The target is a DUF1922 domain-containing protein from a Candidatus Bathyarchaeota archaeon.

Target sequence: MGFLILVCGKCGRPSLAREENRSRRCPYCGSLVKITRLNVVASAEDAETARELLKNIKLRRGRIRETRDPSEYY

Starting antibody Fv, numbered sequentially along each chain: VH: EVQLVESGGGLVKPGGSLRLSCAASGYTFGPYEFHWVRQAPGKGLEWIGYITDNGLLTHYNEKFKTRFTISVDKAKNSAYLQMNSLRAEDTAVYYCTRTDGGRPALAYWGQGTLVTVSS VL: DIQMTQSPSSLSASVGDRVTITCRASEDVEKQLAWYQQKPGKVPKLLIYDASSLQTGVPSRFSGTGSGTDYTLTISSLQPEDVATYFCQQYLSLSDTFGQGTKLEIK

Predicted starting complex, target first:
């Protein structure tokens, strides 16, 4: 029942995915996104915690969205 | 430069628990991951799971997910492996390993700590 | 999970021989593949990352190539100190996977 926060490789927007998924459609741009080491930034055990993490990640990305360096998100 | 030292291994009876520690020293720029990998006597390498240095992402080999928990203490530059409900087949050398500078390959390896699960 | 199959499981070769060890992934790993060397009684050591990049301090006789599902580690001229078990590892997915290992011996 785990969840991942996934960053879409095409549009760059974060969204939730289930931990057991291997791929899924980005809810913003529709791209098929393979779930890989490089595009997952967080995990959570339940949906409520995952939504809180996603909210906080969206806020942080909003403040630094001019940067393209993935290492600056940590 | 980067050095990893595992501790906490030893003899434990089936059904028991152990907590392994990995103390890291040396500087690393950028994000990195701590991984745990084990090797049973005479066998190959078996990946257990990882945690990012900021603690936000953990992922496990499904084989261990219900019994093993990985954690990190950023302030102590340390990672931990909590192992519960141990079985004889968990007997192995347990390695702490780490990535370097955003590259996912396991650049640093500790010396390993032996866990023996026996009656 | 992505399965990694190494060939051969073991081999014997003479000093000076060109040695190749292969690793086949059950799906495309996009060159997210490393090779490790484990000498008898020692801990594993990273040799190659990203399929073909040589790790610092590794002798130039080691090289890696491949793409998609098929990857190769080559030792251009085998030396006595190269006696070891070699492992490949993919890190494309969240769950890392090691090959089963290839044991290399000297005749």
């Amino acid at each position: 029942m785990g969840f991942l926060i996934l960053v879409c490789g095409k549009c760059g927007r974060p969204s939730l995915a289930r931990e057991e998924n291997r791929s899924r459609r980005c809810p913003y741009c529709g791209s098929l996104v393979k779930i890989t080491r490089l595009n997952v930034v967080a995990s959570a055990e339940d949906a409520e915690t995952a939504r809180e993490l996603l909210k906080n990640i969206k806020l942080r990305r909003g403040r630094i969205r001019e940067t393209r360096d993935p290492s600056e998100y940590y | 430069e980067v050095q990893l030292v595992e501790s906490g291994g030893g003899l434990v009876k089936p059904g028991g628990s152990l907590r392994l520690s990995c103390a890291a020293s040396g500087y690393t720029f950028g994000p990195y991951e701590f991984h745990w990998v084990r090797q049973a006597p005479g066998k190959g390498l078996e990946w257990i799971g990882y945690i990012t240095d900021n603690g936000l992402l953990t992922h496990y080999n499904e084989k261990f997910k219900t019994r093993f928990t990985i954690s990190v203490d950023k302030a102590k530059n340390s990672a931990y492996l909590q192992m519960n409900s141990l079985r004889a087949e968990d007997t192995a050398v347990y390695y702490c390993t780490r990535t370097d500078g955003g590259r996912p390959a396991l650049a640093y390896w500790g010396q390993g700590t032996l866990v023996t699960v026996s009656s | 999970d992505i399965q990694m199959t190494q060939s051969p499981s073991s081999l014997s070769a003479s000093v000076g021989d060109r040695v190749t060890i292969t690793c086949r992934a059950s799906e495309d790993v996009e060159k997210q593949l490393a090779w490790y060397q484990q000498k008898p009684g020692k801990v594993p050591k990273l040799l190659i990352y990203d399929a073909s990049s040589l790790q610092t301090g590794v002798p130039s006789r080691f090289s890696g190539t491949g793409s998609g599902t098929d990857y190769t580690l080559t030792i251009s001229s085998l030396q006595p100190e190269d006696v070891a078990t070699y492992f490949c590892q993919q890190y494309l997915s969240l769950s890392d996977t090691f090959g089963q290992g290839t044991k290399l011996e000297i005749k």

All structures and outcomes described here came from computation, so they are predictions rather than measurements.

The first mutant changed light Asp96 to Ala, which was predicted to boost binding. Asp96, in CDR-L3, had formed a salt bridge with target Arg37, whereas alanine only grazed that residue. A buried carboxylate pays a price for shedding water, and since heavy Glu33 already paired with Arg37, a second acid may have cost more than it returned. The alanine was carried forward in the running best.

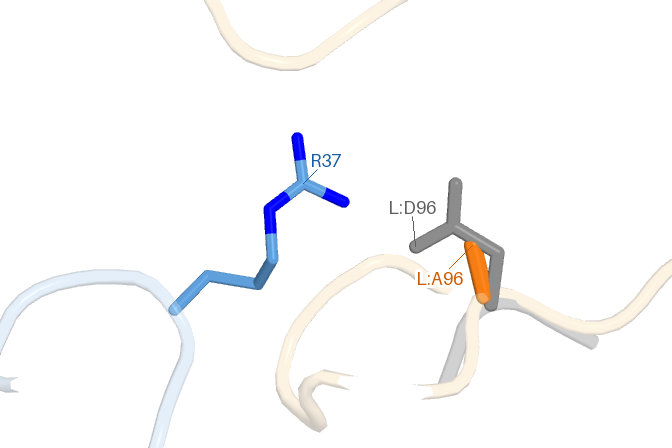
Light Asp96 to Ala beside target Arg37, with the old side chain in gray, the new one in orange and the target in blue. Throughout, dashed lines are the polar contacts of just the one model drawn; the text follows the consensus of the predictions, so the two can differ.

Changing light Glu27 to Trp was expected to reduce affinity. This CDR-L1 glutamate had made a salt bridge with Arg22 in a target loop. Tryptophan lost the bridge and merely brushed target Lys34, so its large ring apparently found no surface that could repay the missing charge pair. Glu27 was retained.

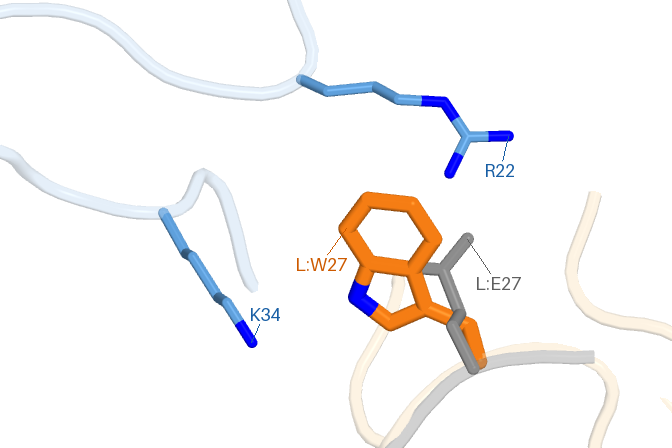
Light Glu27 to Trp, with target Arg22 and Lys34.

With heavy Leu56 changed to Glu, predicted affinity increased. In CDR-H2, the leucine had rested against target Ala42 while its main chain hydrogen-bonded to the main chain of target Ser43, in a strand. Glutamate kept that bond, lay against target Leu53 and formed a salt bridge with target Arg60, both helical residues. It probably suited the site because its methylene groups could cover a nonpolar neighbor while its tip reached a positive charge. Glu56 joined the running best.

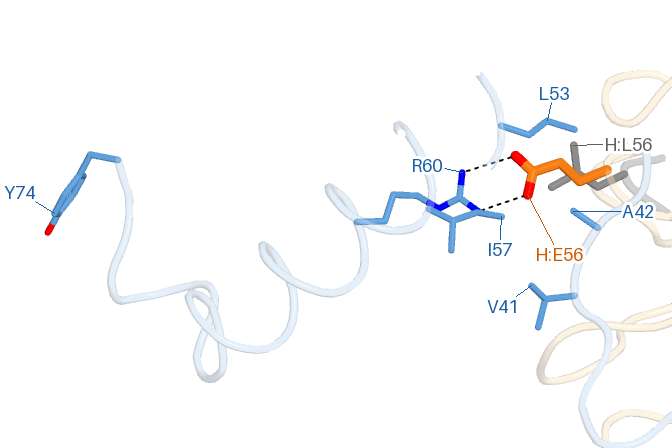
Heavy Leu56 to Glu, with target residues including Ala42, Leu53 and Arg60.

The next mutant combined heavy Leu57 to Ala with light Leu94 to Val, and the calculation disfavored it. Heavy Leu57 had covered the target from Val40 through Ser43, while light Leu94, in CDR-L3, had nestled against target Leu4, Arg37 and Val40. With both shortened, the antibody adopted a different pose, in which Ala57 met target Tyr28 and Val94 skimmed target Arg25 and Gly30. The leucines seemed to anchor the original pose around Val40, although their separate contributions could not be distinguished. Both were kept.

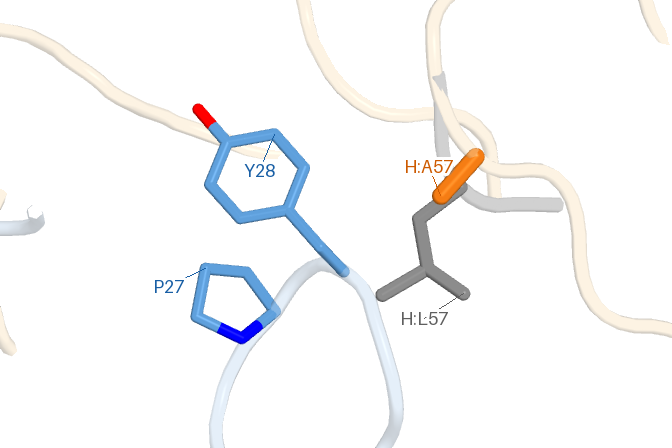
Heavy Leu57 to Ala near target Pro27 and Tyr28, with the old binder laid onto the new pose.

Light Leu94 to Arg was predicted to diminish binding greatly. Arginine still lay against target Leu4 and Val40, but it lost the packing with Arg37 and formed a salt bridge with target Glu19. Meanwhile, the bridge between Glu19 and Lys65, in the heavy framework, disappeared. One charge pair had thus replaced another, probably with little gain to offset placing a charged group in a site suited to leucine. The change was dropped.

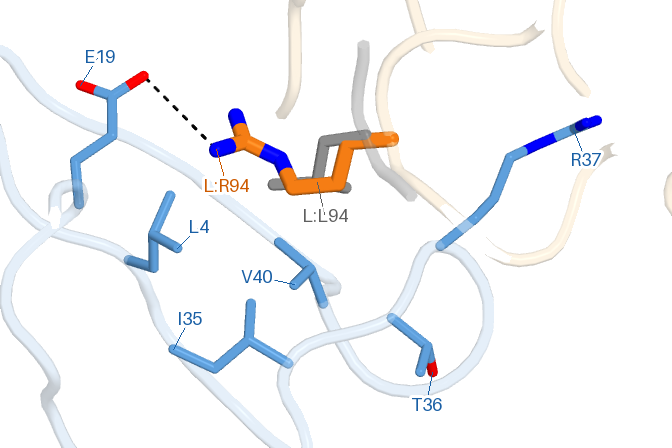
Light Leu94 to Arg, with target residues including Leu4, Glu19, Arg37 and Val40.

Predicted affinity stayed about the same when light Tyr91 was changed to His. Both rings at this CDR-L3 position made only marginal contact with target Arg37, suggesting that the interface depended little on the difference between them. The running best kept its tyrosine.

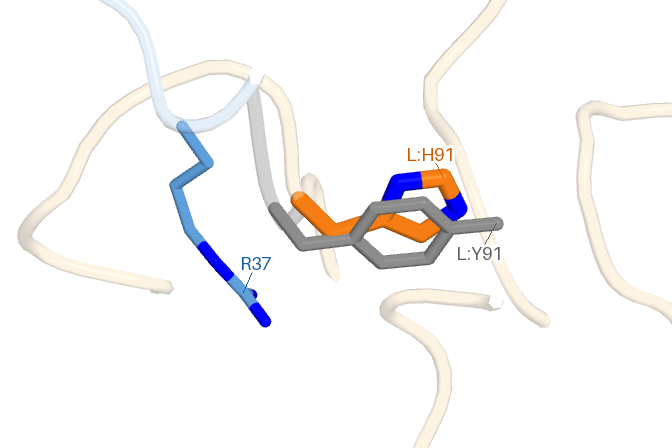
Light Tyr91 to His, beside target Arg37.

A mutant carrying light Tyr91 to Val and light Leu92 to Gly was strongly disfavored by the calculation. Position 91 remained at the fringe of target Arg37. Leu92, however, had packed against target Thr36 and made a main-chain hydrogen bond with Arg37, and glycine kept only a faint touch on each. Glycine can form the same backbone bond in principle, so its loss hinted at a loop that had moved or loosened. The contacts pointed toward position 92, but removing the ring at 91 might also have weakened the loop's support. Neither change was adopted.

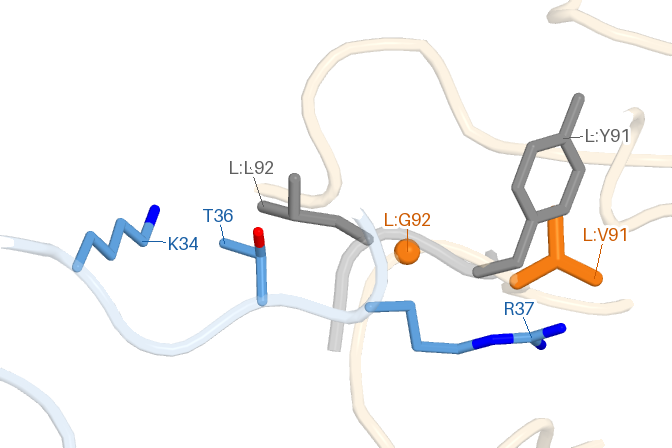
Light Leu92 to Gly and light Tyr91 to Val, with target Lys34, Thr36 and Arg37.

When heavy Glu56 to Ser was paired with light Tyr91 to Gln, predicted affinity decreased sharply. Serine preserved the backbone bond to target Ser43 but, being short and neutral, gave up both Leu53 and the bridge to Arg60. Gln91 grazed target Arg37 much as tyrosine had, and heavy Tyr50 lost its packing against that arginine. The loss of glutamate's contacts was a plausible cause, though the light change could have shared the responsibility. The running best was unchanged.

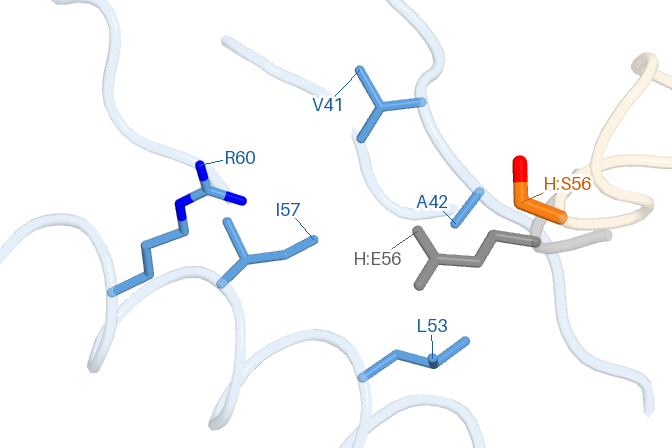
Heavy Glu56 to Ser, with target residues including Leu53 and Arg60.

On its own, heavy Glu56 to Pro was expected to reduce affinity severely. The complex could no longer be modelled with confidence, so no new contacts could be assigned. Proline lacks an amide hydrogen and restricts backbone geometry, either of which could have upset the pairing with target Ser43. It also offered no charge for target Arg60. Glutamate stayed in place.

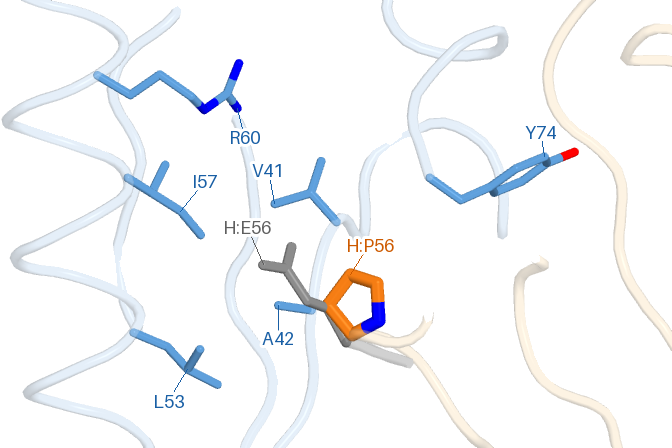
Heavy Glu56 to Pro, with target residues including Ala42, Leu53 and Arg60.

Heavy His35 to Lys together with heavy Glu56 to Asn was predicted to diminish binding substantially. His35, assigned to CDR-H1, had lightly touched target Arg37, and lysine made no consistent contact with the target. Like serine, Asn56 held the backbone bond to target Ser43 without engaging Leu53 or Arg60. Heavy Leu57 also slipped off target Val41. Losing the acid at 56 and adding a positive charge near Arg37 could each have hurt, and this mutant did not separate them. Both changes were discarded.

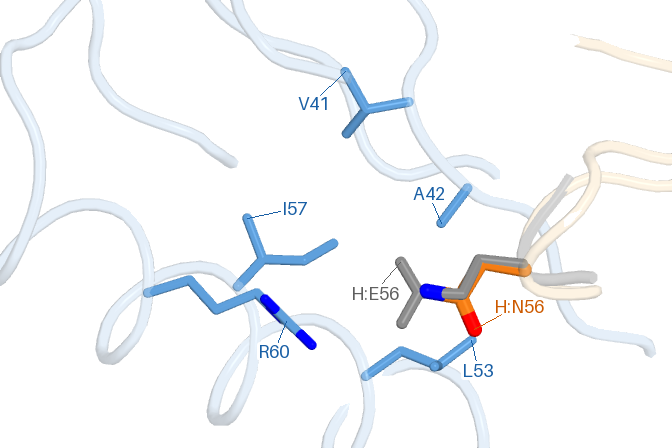
Heavy Glu56 to Asn, with target residues including Val41, Leu53 and Arg60.

The calculation favored the combination of heavy Asp100 to Glu and heavy Gly102 to Arg. Neither original CDR-H3 residue had a persistent contact with the target, and Glu100 gained none. Arg102 just reached target Leu38 and Tyr74, while heavy Pro31 newly packed against Tyr74. These modest additions did not clearly explain the result, although a small rearrangement of the heavy loops was possible. Both changes entered the running best, with neither credited alone.

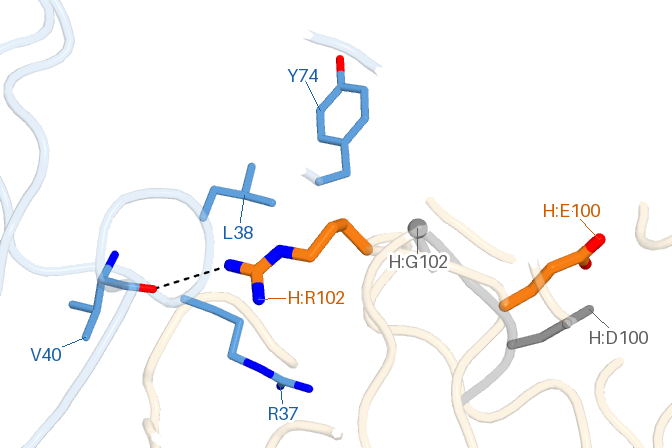
Heavy Gly102 to Arg and heavy Asp100 to Glu, with target Arg37, Leu38, Val40 and Tyr74.

Predicted affinity fell steeply for light Leu94 to Glu, and the mutant yielded no reliable binding pose. Leucine had fitted against target Leu4, Arg37 and Val40, so a carboxylate here would have faced nonpolar side chains, with target Glu19 also nearby. Taken with the arginine mutant, this suggested that the site wanted hydrophobic bulk and tolerated neither charge. Leu94 remained.

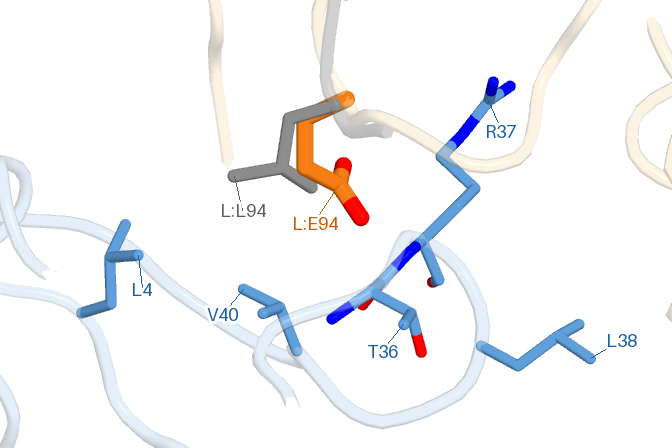
Light Leu94 to Glu, laid onto the earlier design's pose, with target residues including Leu4, Arg37 and Val40.

Changing heavy Glu56 to Ile and heavy Leu57 to Asp was expected to reduce affinity considerably. Ile56 lost the backbone bond, the packing and the salt bridge, keeping only a slight contact with target Ser43. Asp57 hydrogen-bonded to Ser43 but no longer covered target Val40, Val41 and Ala42. The pose shifted, heavy Thr58 lost its hydrogen bond to Ser43, and heavy Arg102 came close to the like charge of target Arg37. Light Glu27 took over the bridge to target Lys34 from light Glu30, which now lay against target Leu38. Reversing the order of acidic and hydrophobic residues appeared to mismatch CDR-H2 with the target surface, and the pair was set aside.

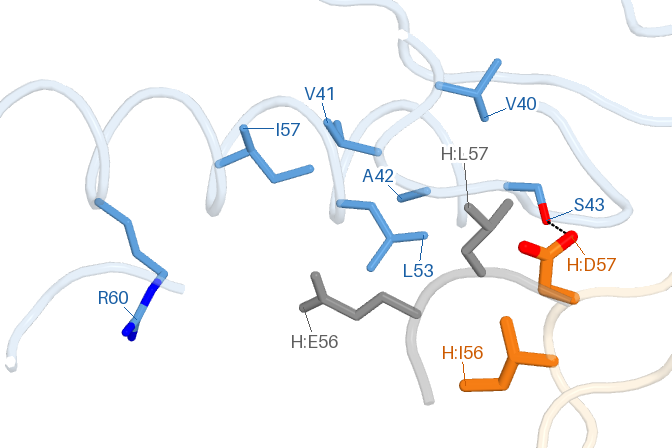
Heavy Leu57 to Asp and heavy Glu56 to Ile, with target Val40 through Ser43, Leu53, Ile57 and Arg60.

Heavy Gly30 to Phe with heavy Tyr50 to Trp was heavily disfavored by the calculation. Position 30, in CDR-H1, had no lasting target contact before or after, and Trp50, in CDR-H2, leaned on target Arg37 as tyrosine had. Heavy Pro31 lost its packing with target Tyr74, but the contacts hardly explained so large an effect. Added bulk or the loss of glycine's flexibility may have strained the loops. Neither change was retained.

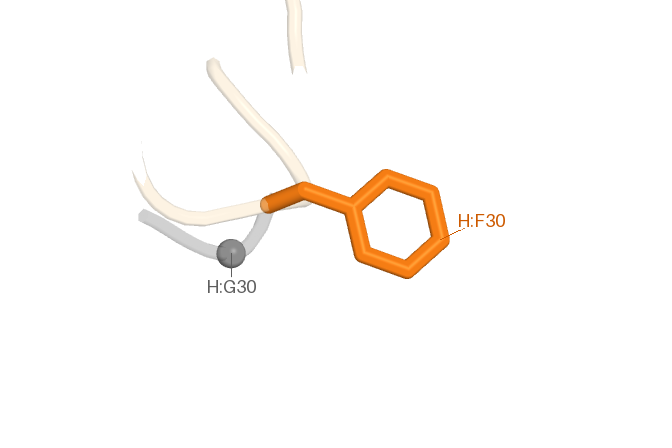
Heavy Gly30 to Phe, with the old binder laid onto the new pose and no target residue close enough to be drawn.

Heavy Pro104 to Phe left predicted binding essentially unchanged. Both residues at this CDR-H3 position packed against target Arg37 and Leu38. The site evidently had room for an aromatic ring but gained little from it in this setting, so the running best kept proline.

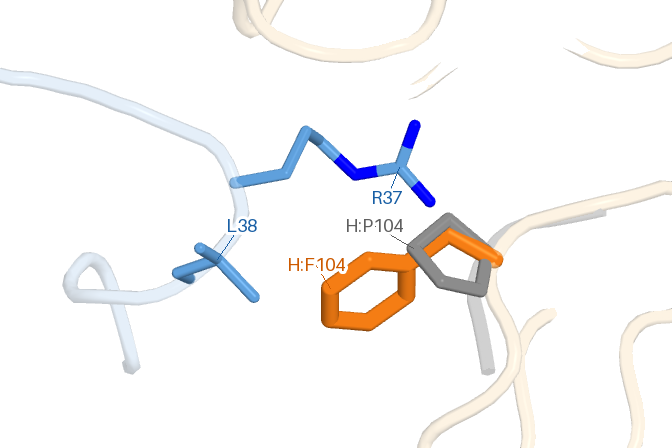
Heavy Pro104 to Phe, with target Arg37 and Leu38.

A mutant combining heavy Pro31 to Glu, heavy Tyr50 to Leu and heavy Pro104 to Phe was expected to enhance affinity. Glu31 gave up the contact with target Tyr74, Leu50 only brushed target Arg37 where tyrosine had packed, and Phe104 again lay against Arg37 and Leu38. Heavy Leu57 gained contact with Arg37 while leaving target Val41. The smaller residue at 50 may have allowed repacking around the arginine. Since Phe104 had been neutral alone, the gain presumably required at least one of the other changes, and all three were carried forward.

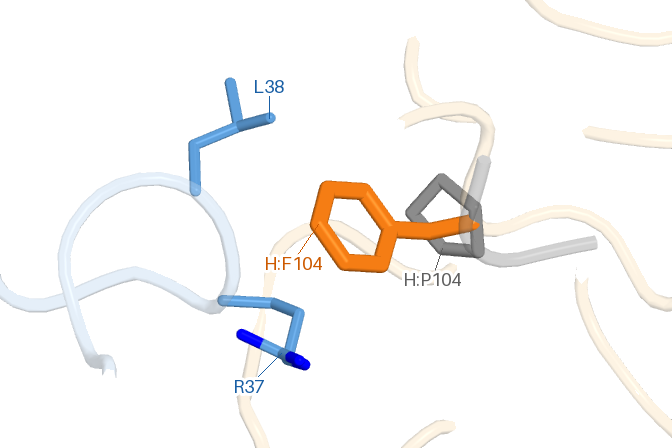
Heavy Pro104 to Phe in the triple mutant, with target Arg37 and Leu38.

That mutant was the best design overall, with a confidently modelled interface and predicted binding far better than at the start. It differed from the starting antibody by light Ala96 and heavy Glu31, Leu50, Glu56, Glu100, Arg102 and Phe104.

Final design: VH: EVQLVESGGGLVKPGGSLRLSCAASGYTFGEYEFHWVRQAPGKGLEWIGLITDNGELTHYNEKFKTRFTISVDKAKNSAYLQMNSLRAEDTAVYYCTRTEGRRFALAYWGQGTLVTVSS VL: DIQMTQSPSSLSASVGDRVTITCRASEDVEKQLAWYQQKPGKVPKLLIYDASSLQTGVPSRFSGTGSGTDYTLTISSLQPEDVATYFCQQYLSLSATFGQGTKLEIK

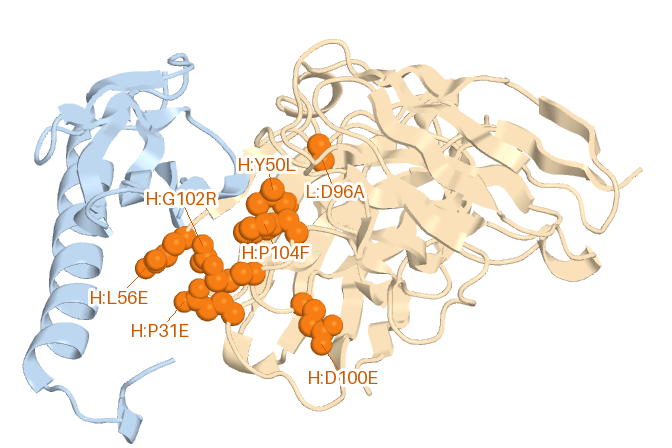
The final complex, with the target in pale blue, the binder in pale orange and the side chains that differ from the start as orange spheres.

For this target, the predictions favored surrounding Arg37 with largely nonpolar side chains and giving it an acidic partner at heavy Glu33, with alanine preferred to a second acid at light 96. They favored leucines at heavy 57 and light 94 over the patch around target Val40, and supported keeping light Leu92 against target Thr36, while heavy 104 accepted either proline or phenylalanine. Hydrogen bonds from heavy 56 and 58 to target Ser43, and from light 92 to target Arg37, persisted in the best design. Charge was best placed where it had a partner of its own: heavy Glu56 with target Arg60, heavy Lys65 with target Glu19, light Glu27 with target Arg22, and light Glu30 with target Lys34.

The calculations argued against either charge at light 94, proline at heavy 56 and tryptophan in place of light Glu27. On the less direct evidence of combined changes, they also discouraged shortening the interface leucines, putting a short neutral residue at heavy 56, reversing the acidic and hydrophobic pattern at heavy 56 and 57, and adding bulk at heavy 30 and 50 together.